Scientist: The target is ribonuclease 3 from Acidobacteriota: MRPDLSSLESAIGHQFGNRELLERALTHSSHVHEQGIAGGAPLEDNEQLEFLGDSILGFLISETLVERLPGYSEGRLSKLKAHIVSAVHLYGVAERLQLGQYLQLGRGEEMSGGRSKRTLLVDALEALLAALYWTPASTKRAILSNNA

The starting minibinder is: MSKSKEEFIEEFREVWRENAKEDLGDDFSDSEIDEFLDVILDLFETAVKSDDPRWRIILLLAQKFDGAVDYFAQ

Where do they meet?

Colleague: On a mostly helical face of the target. The binder's first two helices and their connecting loop cover target L80, H83 and I84, flanked by R68, R76 and K79. Its third helix lies against target L60, L129 and L132 and runs toward R96. Every structure and binding change here is a computational prediction, not an observation.

Scientist: Round one. F65E would impair recognition of the target. True?

Colleague: Not true; predicted recognition improves. Binder loop residue F65 only grazes target R96, and glutamate makes no lasting contact, so the contacts don't explain the gain. Perhaps charge suits this spot better than an underused aromatic ring. This becomes the incumbent, the best design so far.

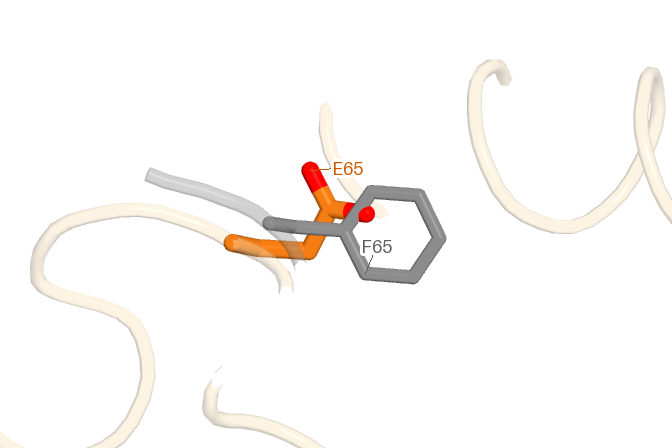
F65E, with no target residue near enough to draw; close-ups show old side chains in gray, new ones in orange and target residues in blue. The close-ups each come from a single predicted structure, whose polar contacts are dashed; the text follows the consensus of the predictions, so the two can differ.

Scientist: Is binding lost with T46I, Q63M and D66Y?

Colleague: Yes, predicted binding declines. Binder 46 skims target R68 either way, and M63 settles against target L97. But Y66 gives up aspartate's salt bridge to target R96 with nothing in return, and binder K64 loses its backbone hydrogen bond there. Loosening the hold on R96 may be the cost.

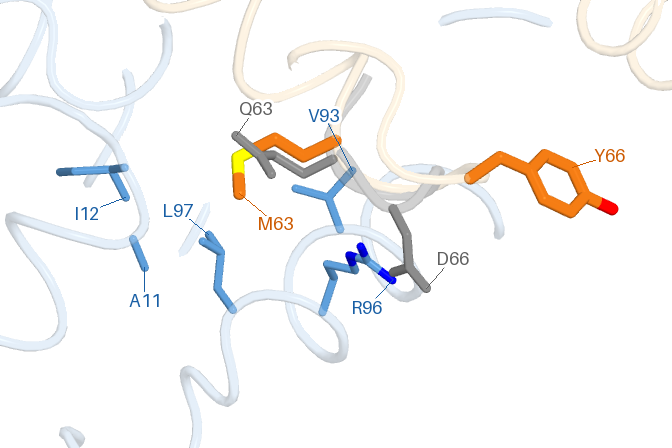
Q63M and D66Y near target A11, I12, V93, R96 and L97.

Scientist: Can the E32D, F36I, R54L variant out-bind the incumbent?

Colleague: No, it is predicted to fall far short. Binder D32 keeps the salt bridge to target R76, and L54 adds target L60. In helix two, however, F36 spans target L65, L80, H83 and I84, while isoleucine reaches only Y72 and L80. The missing ring is my suspect, though the swaps aren't separated.

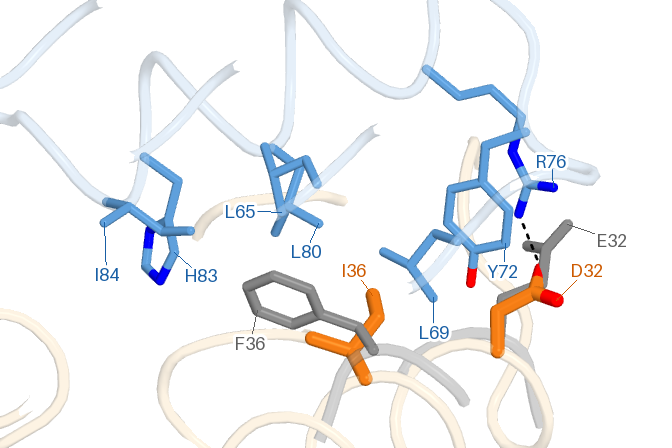
F36I and E32D with target L65, Y72, R76, L80, H83 and I84.

Scientist: I57V with K64R would impair recognition. True?

Colleague: Not true; modelled recognition stays steady. In helix three, the shorter V57 keeps target L60 and L129 but lets go of Y133. Binder R64 touches target G92 in place of H89, V93 and R96. The incumbent stays.

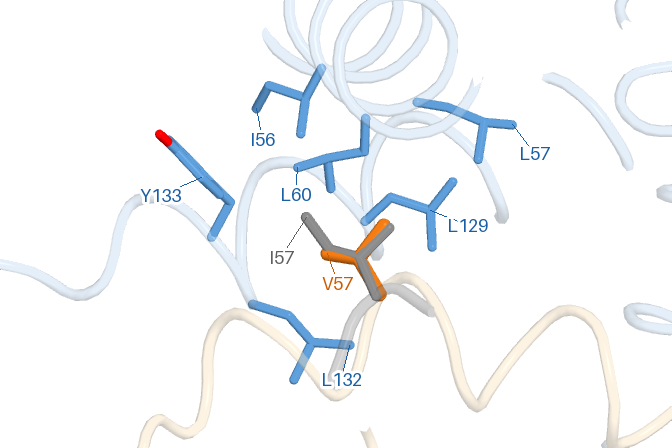
I57V among target L60, L129 and Y133.

Scientist: Is binding lost with L24Y and F36L?

Colleague: Yes, it declines in the model, and the binder sits differently. Y24, in helix one, trades target K79 for L80, while L36 retains only L80. Binder D23 also loses its hydrogen bond to target H83. Again a smaller residue at 36 covers less, though tyrosine may share the blame.

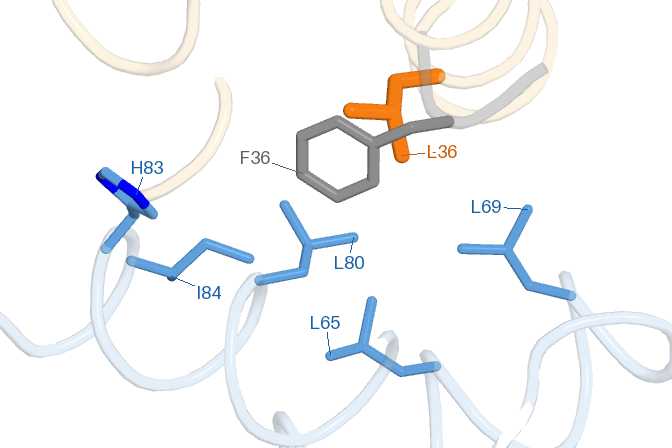
F36L beside target L65, L80, H83 and I84.

Scientist: Can D23Q, R56L and Q63W together beat the incumbent?

Colleague: No, the prediction is far weaker. Binder Q23 still touches target H83 but without the hydrogen bond, and L56 leaves target L132 for H14. W63 leans on target A11, R96 and L97, yet binder L60 loses target L132 and K64 its bond to R96. The added bulk apparently doesn't compensate.

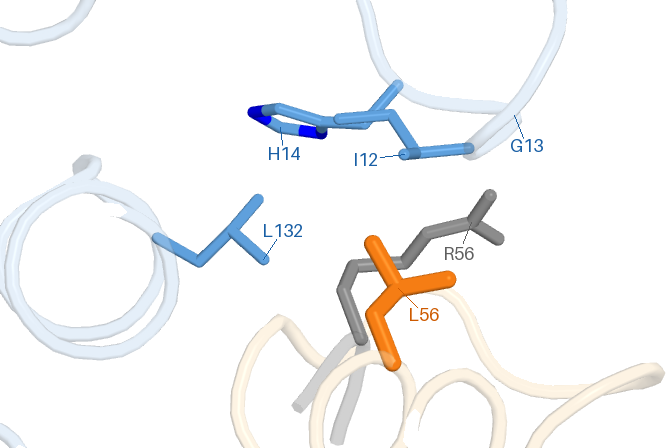
R56L near target I12, G13, H14 and L132.

Scientist: N19H, L43M and L61R would impair recognition. True?

Colleague: True, severely, in the prediction. Binder 19 still brushes target H83, and 43 still meets T64. R61 leaves target L57, reaches V88 and L125, and forms a salt bridge with E126 as the binder repositions. Binder W16, I40 and I57 all lose contacts, so accommodating a charge in this greasy spot may cost more than the bridge earns.

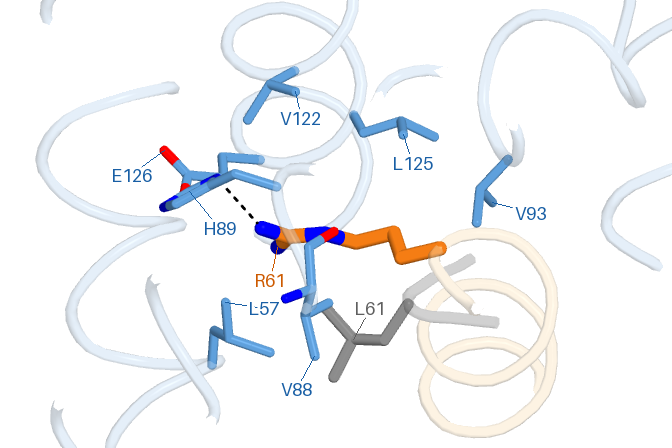
L61R with target L57, V88, H89, L125 and E126, the old binder overlaid on the new pose.

Scientist: Is binding lost with L60I alone?

Colleague: No, it's predicted to be preserved. Either side chain at binder 60 nestles against target I12, L129 and L132, so this hydrophobic patch seems to accept both shapes. A tie leaves the incumbent in place.

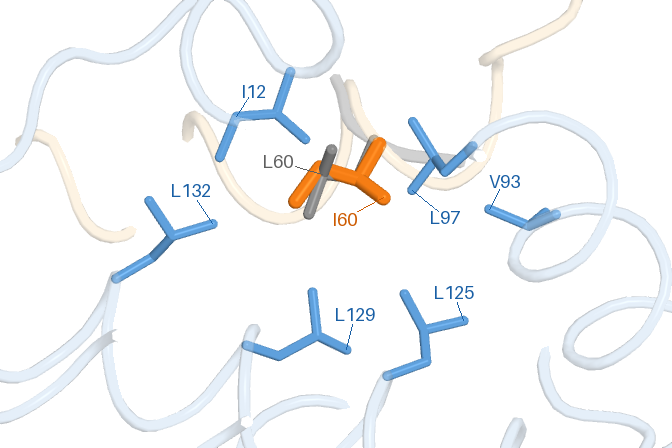
L60I among target I12, L129 and L132.

Scientist: Can R54L, L60I and K64R out-bind the incumbent?

Colleague: No, they tie in the model. Binder L54 adds target L60 to Y133, and I60 keeps leucine's partners. R64 holds target H89 and the backbone bond to R96 but drops V93. Tolerance of R54L here strengthens my suspicion of F36I in round three.

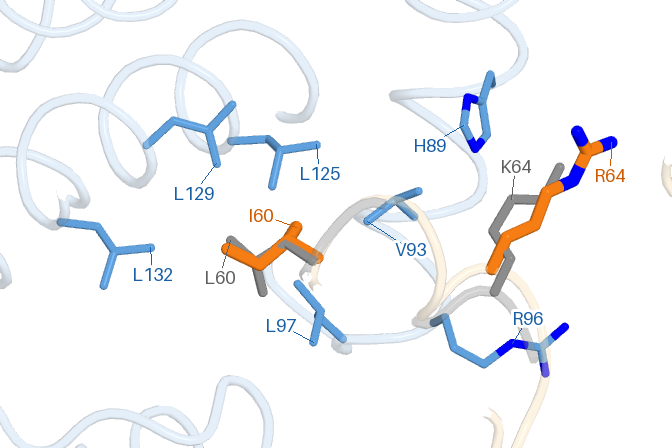
L60I and K64R with target H89, V93, R96, L129 and L132.

Scientist: R54K with K64Y would impair recognition. True?

Colleague: Not true; computed recognition holds level. Binder K54 moves from target Y133 to L60. Y64 keeps lysine's contacts and adds target G92, so positive charge looks dispensable at 64. Neither swap is kept.

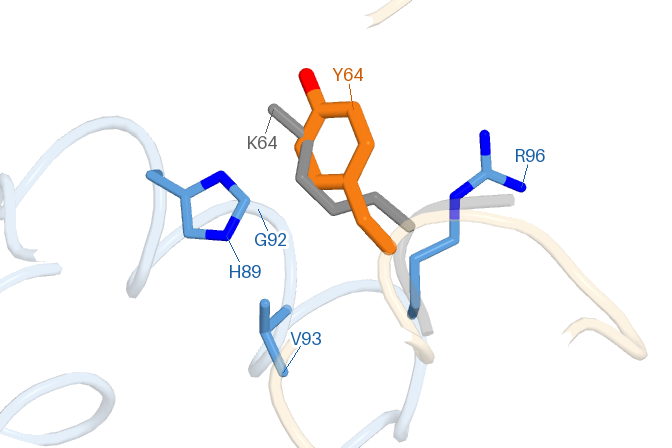
K64Y beside target H89, G92, V93 and R96.

Scientist: Is binding lost with L24W?

Colleague: Yes, predicted binding drops sharply. Leucine lies against target K79 and H83; tryptophan reaches L80, H83 and I84. Meanwhile binder W16 loses target H89, F28 loses Y72, and F36 loses L65. The large ring probably crowds its aromatic neighbors, which would also fit the tyrosine result.

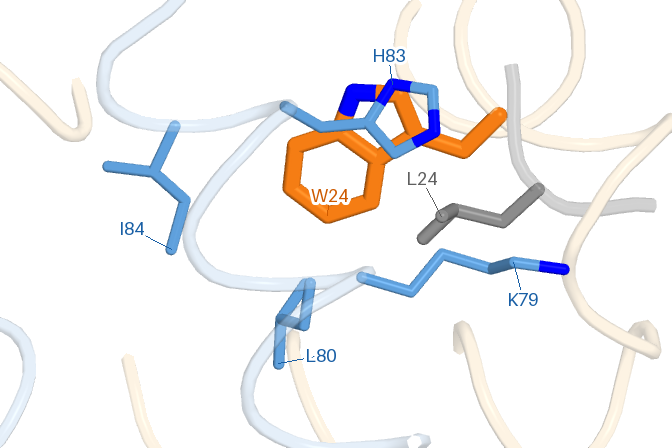
L24W with target K79, L80, H83 and I84.

Scientist: Can the D23L variant out-bind the incumbent?

Colleague: No, it falls short in the prediction. Leucine touches target H83 but cannot hydrogen-bond to it, and binder K64's bond to target R96 also goes. Glutamine missed the H83 bond too, suggesting that aspartate's short, charged side chain suits this histidine.

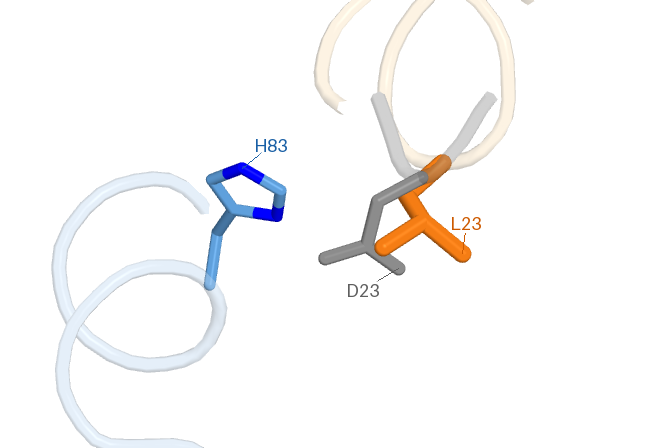
D23L beside target H83.

Scientist: R56E, I58L and L61D would impair recognition. True?

Colleague: True, the model has it badly impaired, with the binder displaced. E56 leaves target L132, L58 leaves target L60, and D61 gives up target L57 and the backbone bond to H89. Both charges tried at binder 61 accompany large losses, although neither is tested alone.

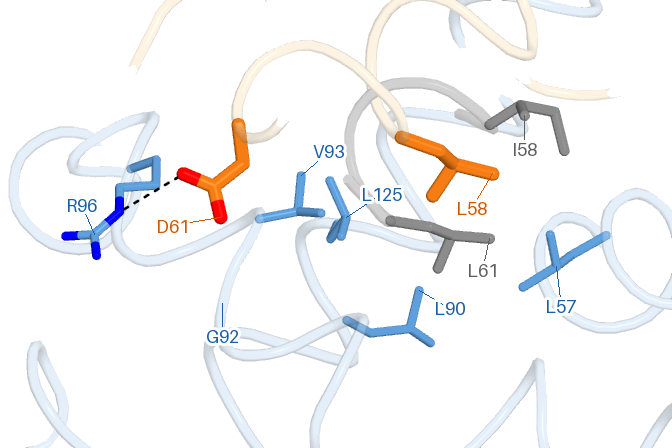
L61D and I58L near target L57, G92, V93 and R96, the old binder overlaid on the new pose.

Scientist: Is binding lost with Q63M, D66P and V69L?

Colleague: No, predicted binding is gained. Binder M63 turns glutamine's glancing contacts into hydrophobic packing with target I12 and L97. P66 rests against target R96, while L69 newly brushes I12 and G13. Binder R56 gains a hydrogen bond to target H14. The salt bridge and backbone bond to R96 both go, as in round two, so neither is essential. All three swaps carry forward, sharing the credit.

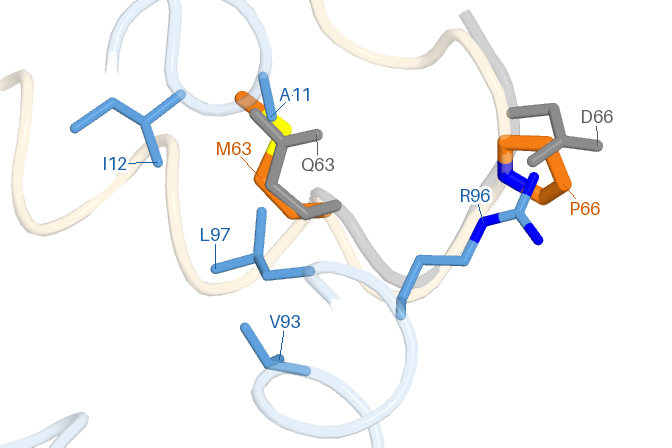
Q63M and D66P with target I12, R96 and L97.

Scientist: Can I57V alone beat this new incumbent?

Colleague: No, it's a predicted tie. Valine keeps target L60, L129 and Y133 and adds I56. Elsewhere, binder K64 regains its bond to target R96 while R56 loses its bond to H14. The incumbent stands.

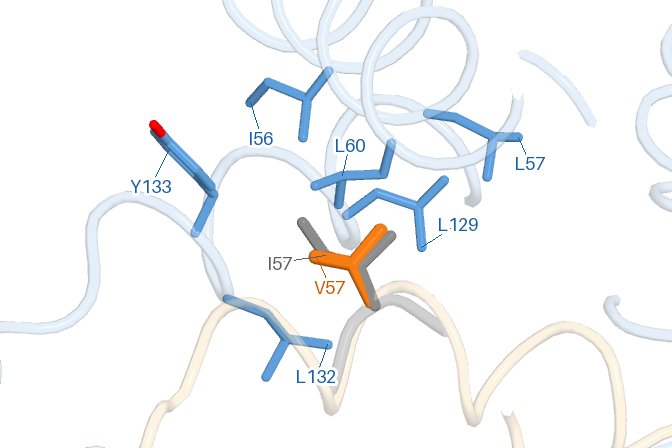
I57V among target I56, L60, L129 and Y133.

Scientist: I57V, L60I and K64R together would impair recognition. True?

Colleague: Not true; modelled recognition improves, and all three are kept. Binder V57 adds target I56, I60 adds L125, and R64 extends from G92 to H89 and V93, although M63 slips off L97. Each has appeared only in ties until now, so the benefit may depend on their fitting together, or on the round-fourteen swaps.

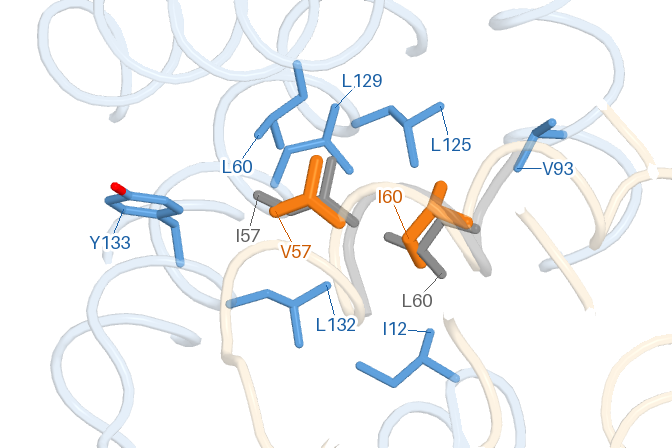
I57V and L60I with target I12, L60, L125, L129, L132 and Y133.

Scientist: Is binding lost with W55G and I58V?

Colleague: No, it's gained in the prediction, and both carry forward. Binder 55, in helix three, has no persistent target contact before or after, and V58 meets target L60 as isoleucine does. Binder I40 and L61 even lose target I84. The contacts leave this gain unexplained.

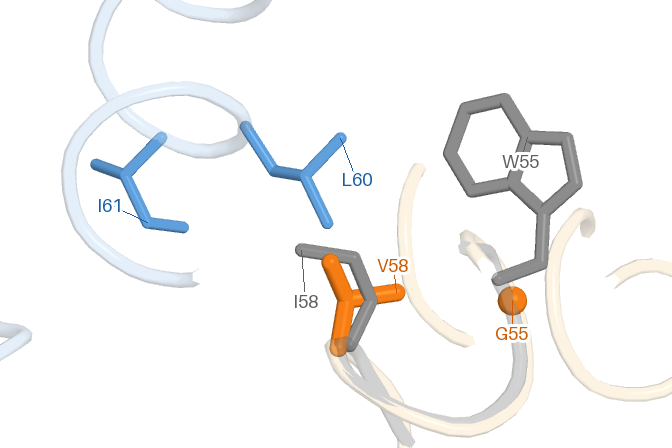
I58V and W55G near target L60 and I61.

Scientist: Which design is best overall?

Colleague: That last one, predicted to bind far better than the start. It carries W55G, I57V, I58V, L60I, Q63M, K64R, F65E, D66P and V69L: MSKSKEEFIEEFREVWRENAKEDLGDDFSDSEIDEFLDVILDLFETAVKSDDPRGRVVLILAMREPGALDYFAQ

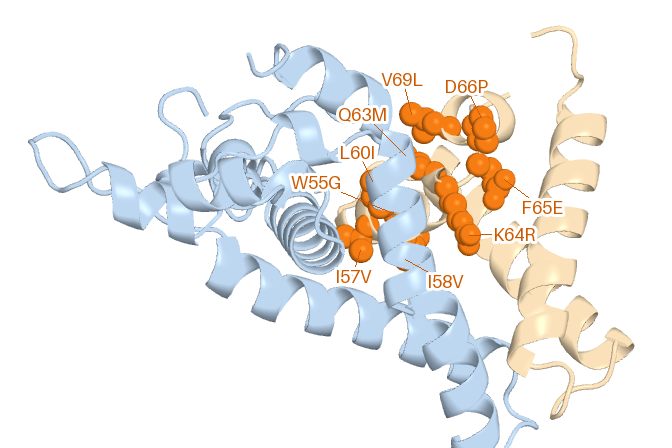
The final complex, target pale blue and binder pale orange, with side chains that differ from the start as orange spheres.

Scientist: What does this target want from a binder?

Colleague: Around target L80 and H83, the predictions favor phenylalanine at binder 36, leucine at 24 and a hydrogen-bonding aspartate at 23. Binder W16 and F28 supply further aromatic contact, while D27, E32 and D42 pair with target K79, R76 and R68, though these are largely untested.

Along helix three, they favor compact aliphatic residues at binder 57, 58, 60 and 61, facing target L57, L60, L125, L129 and L132. Methionine at 63 with proline at 66 suits the edge near target I12 and R96, as does glutamate at 65. Binder 54 and 64 tolerate variety. Avoid bulky rings at 24 and losing the hydrogen bond at 23, and, on the evidence of combined swaps, avoid shrinking 36 or putting a charge at 61.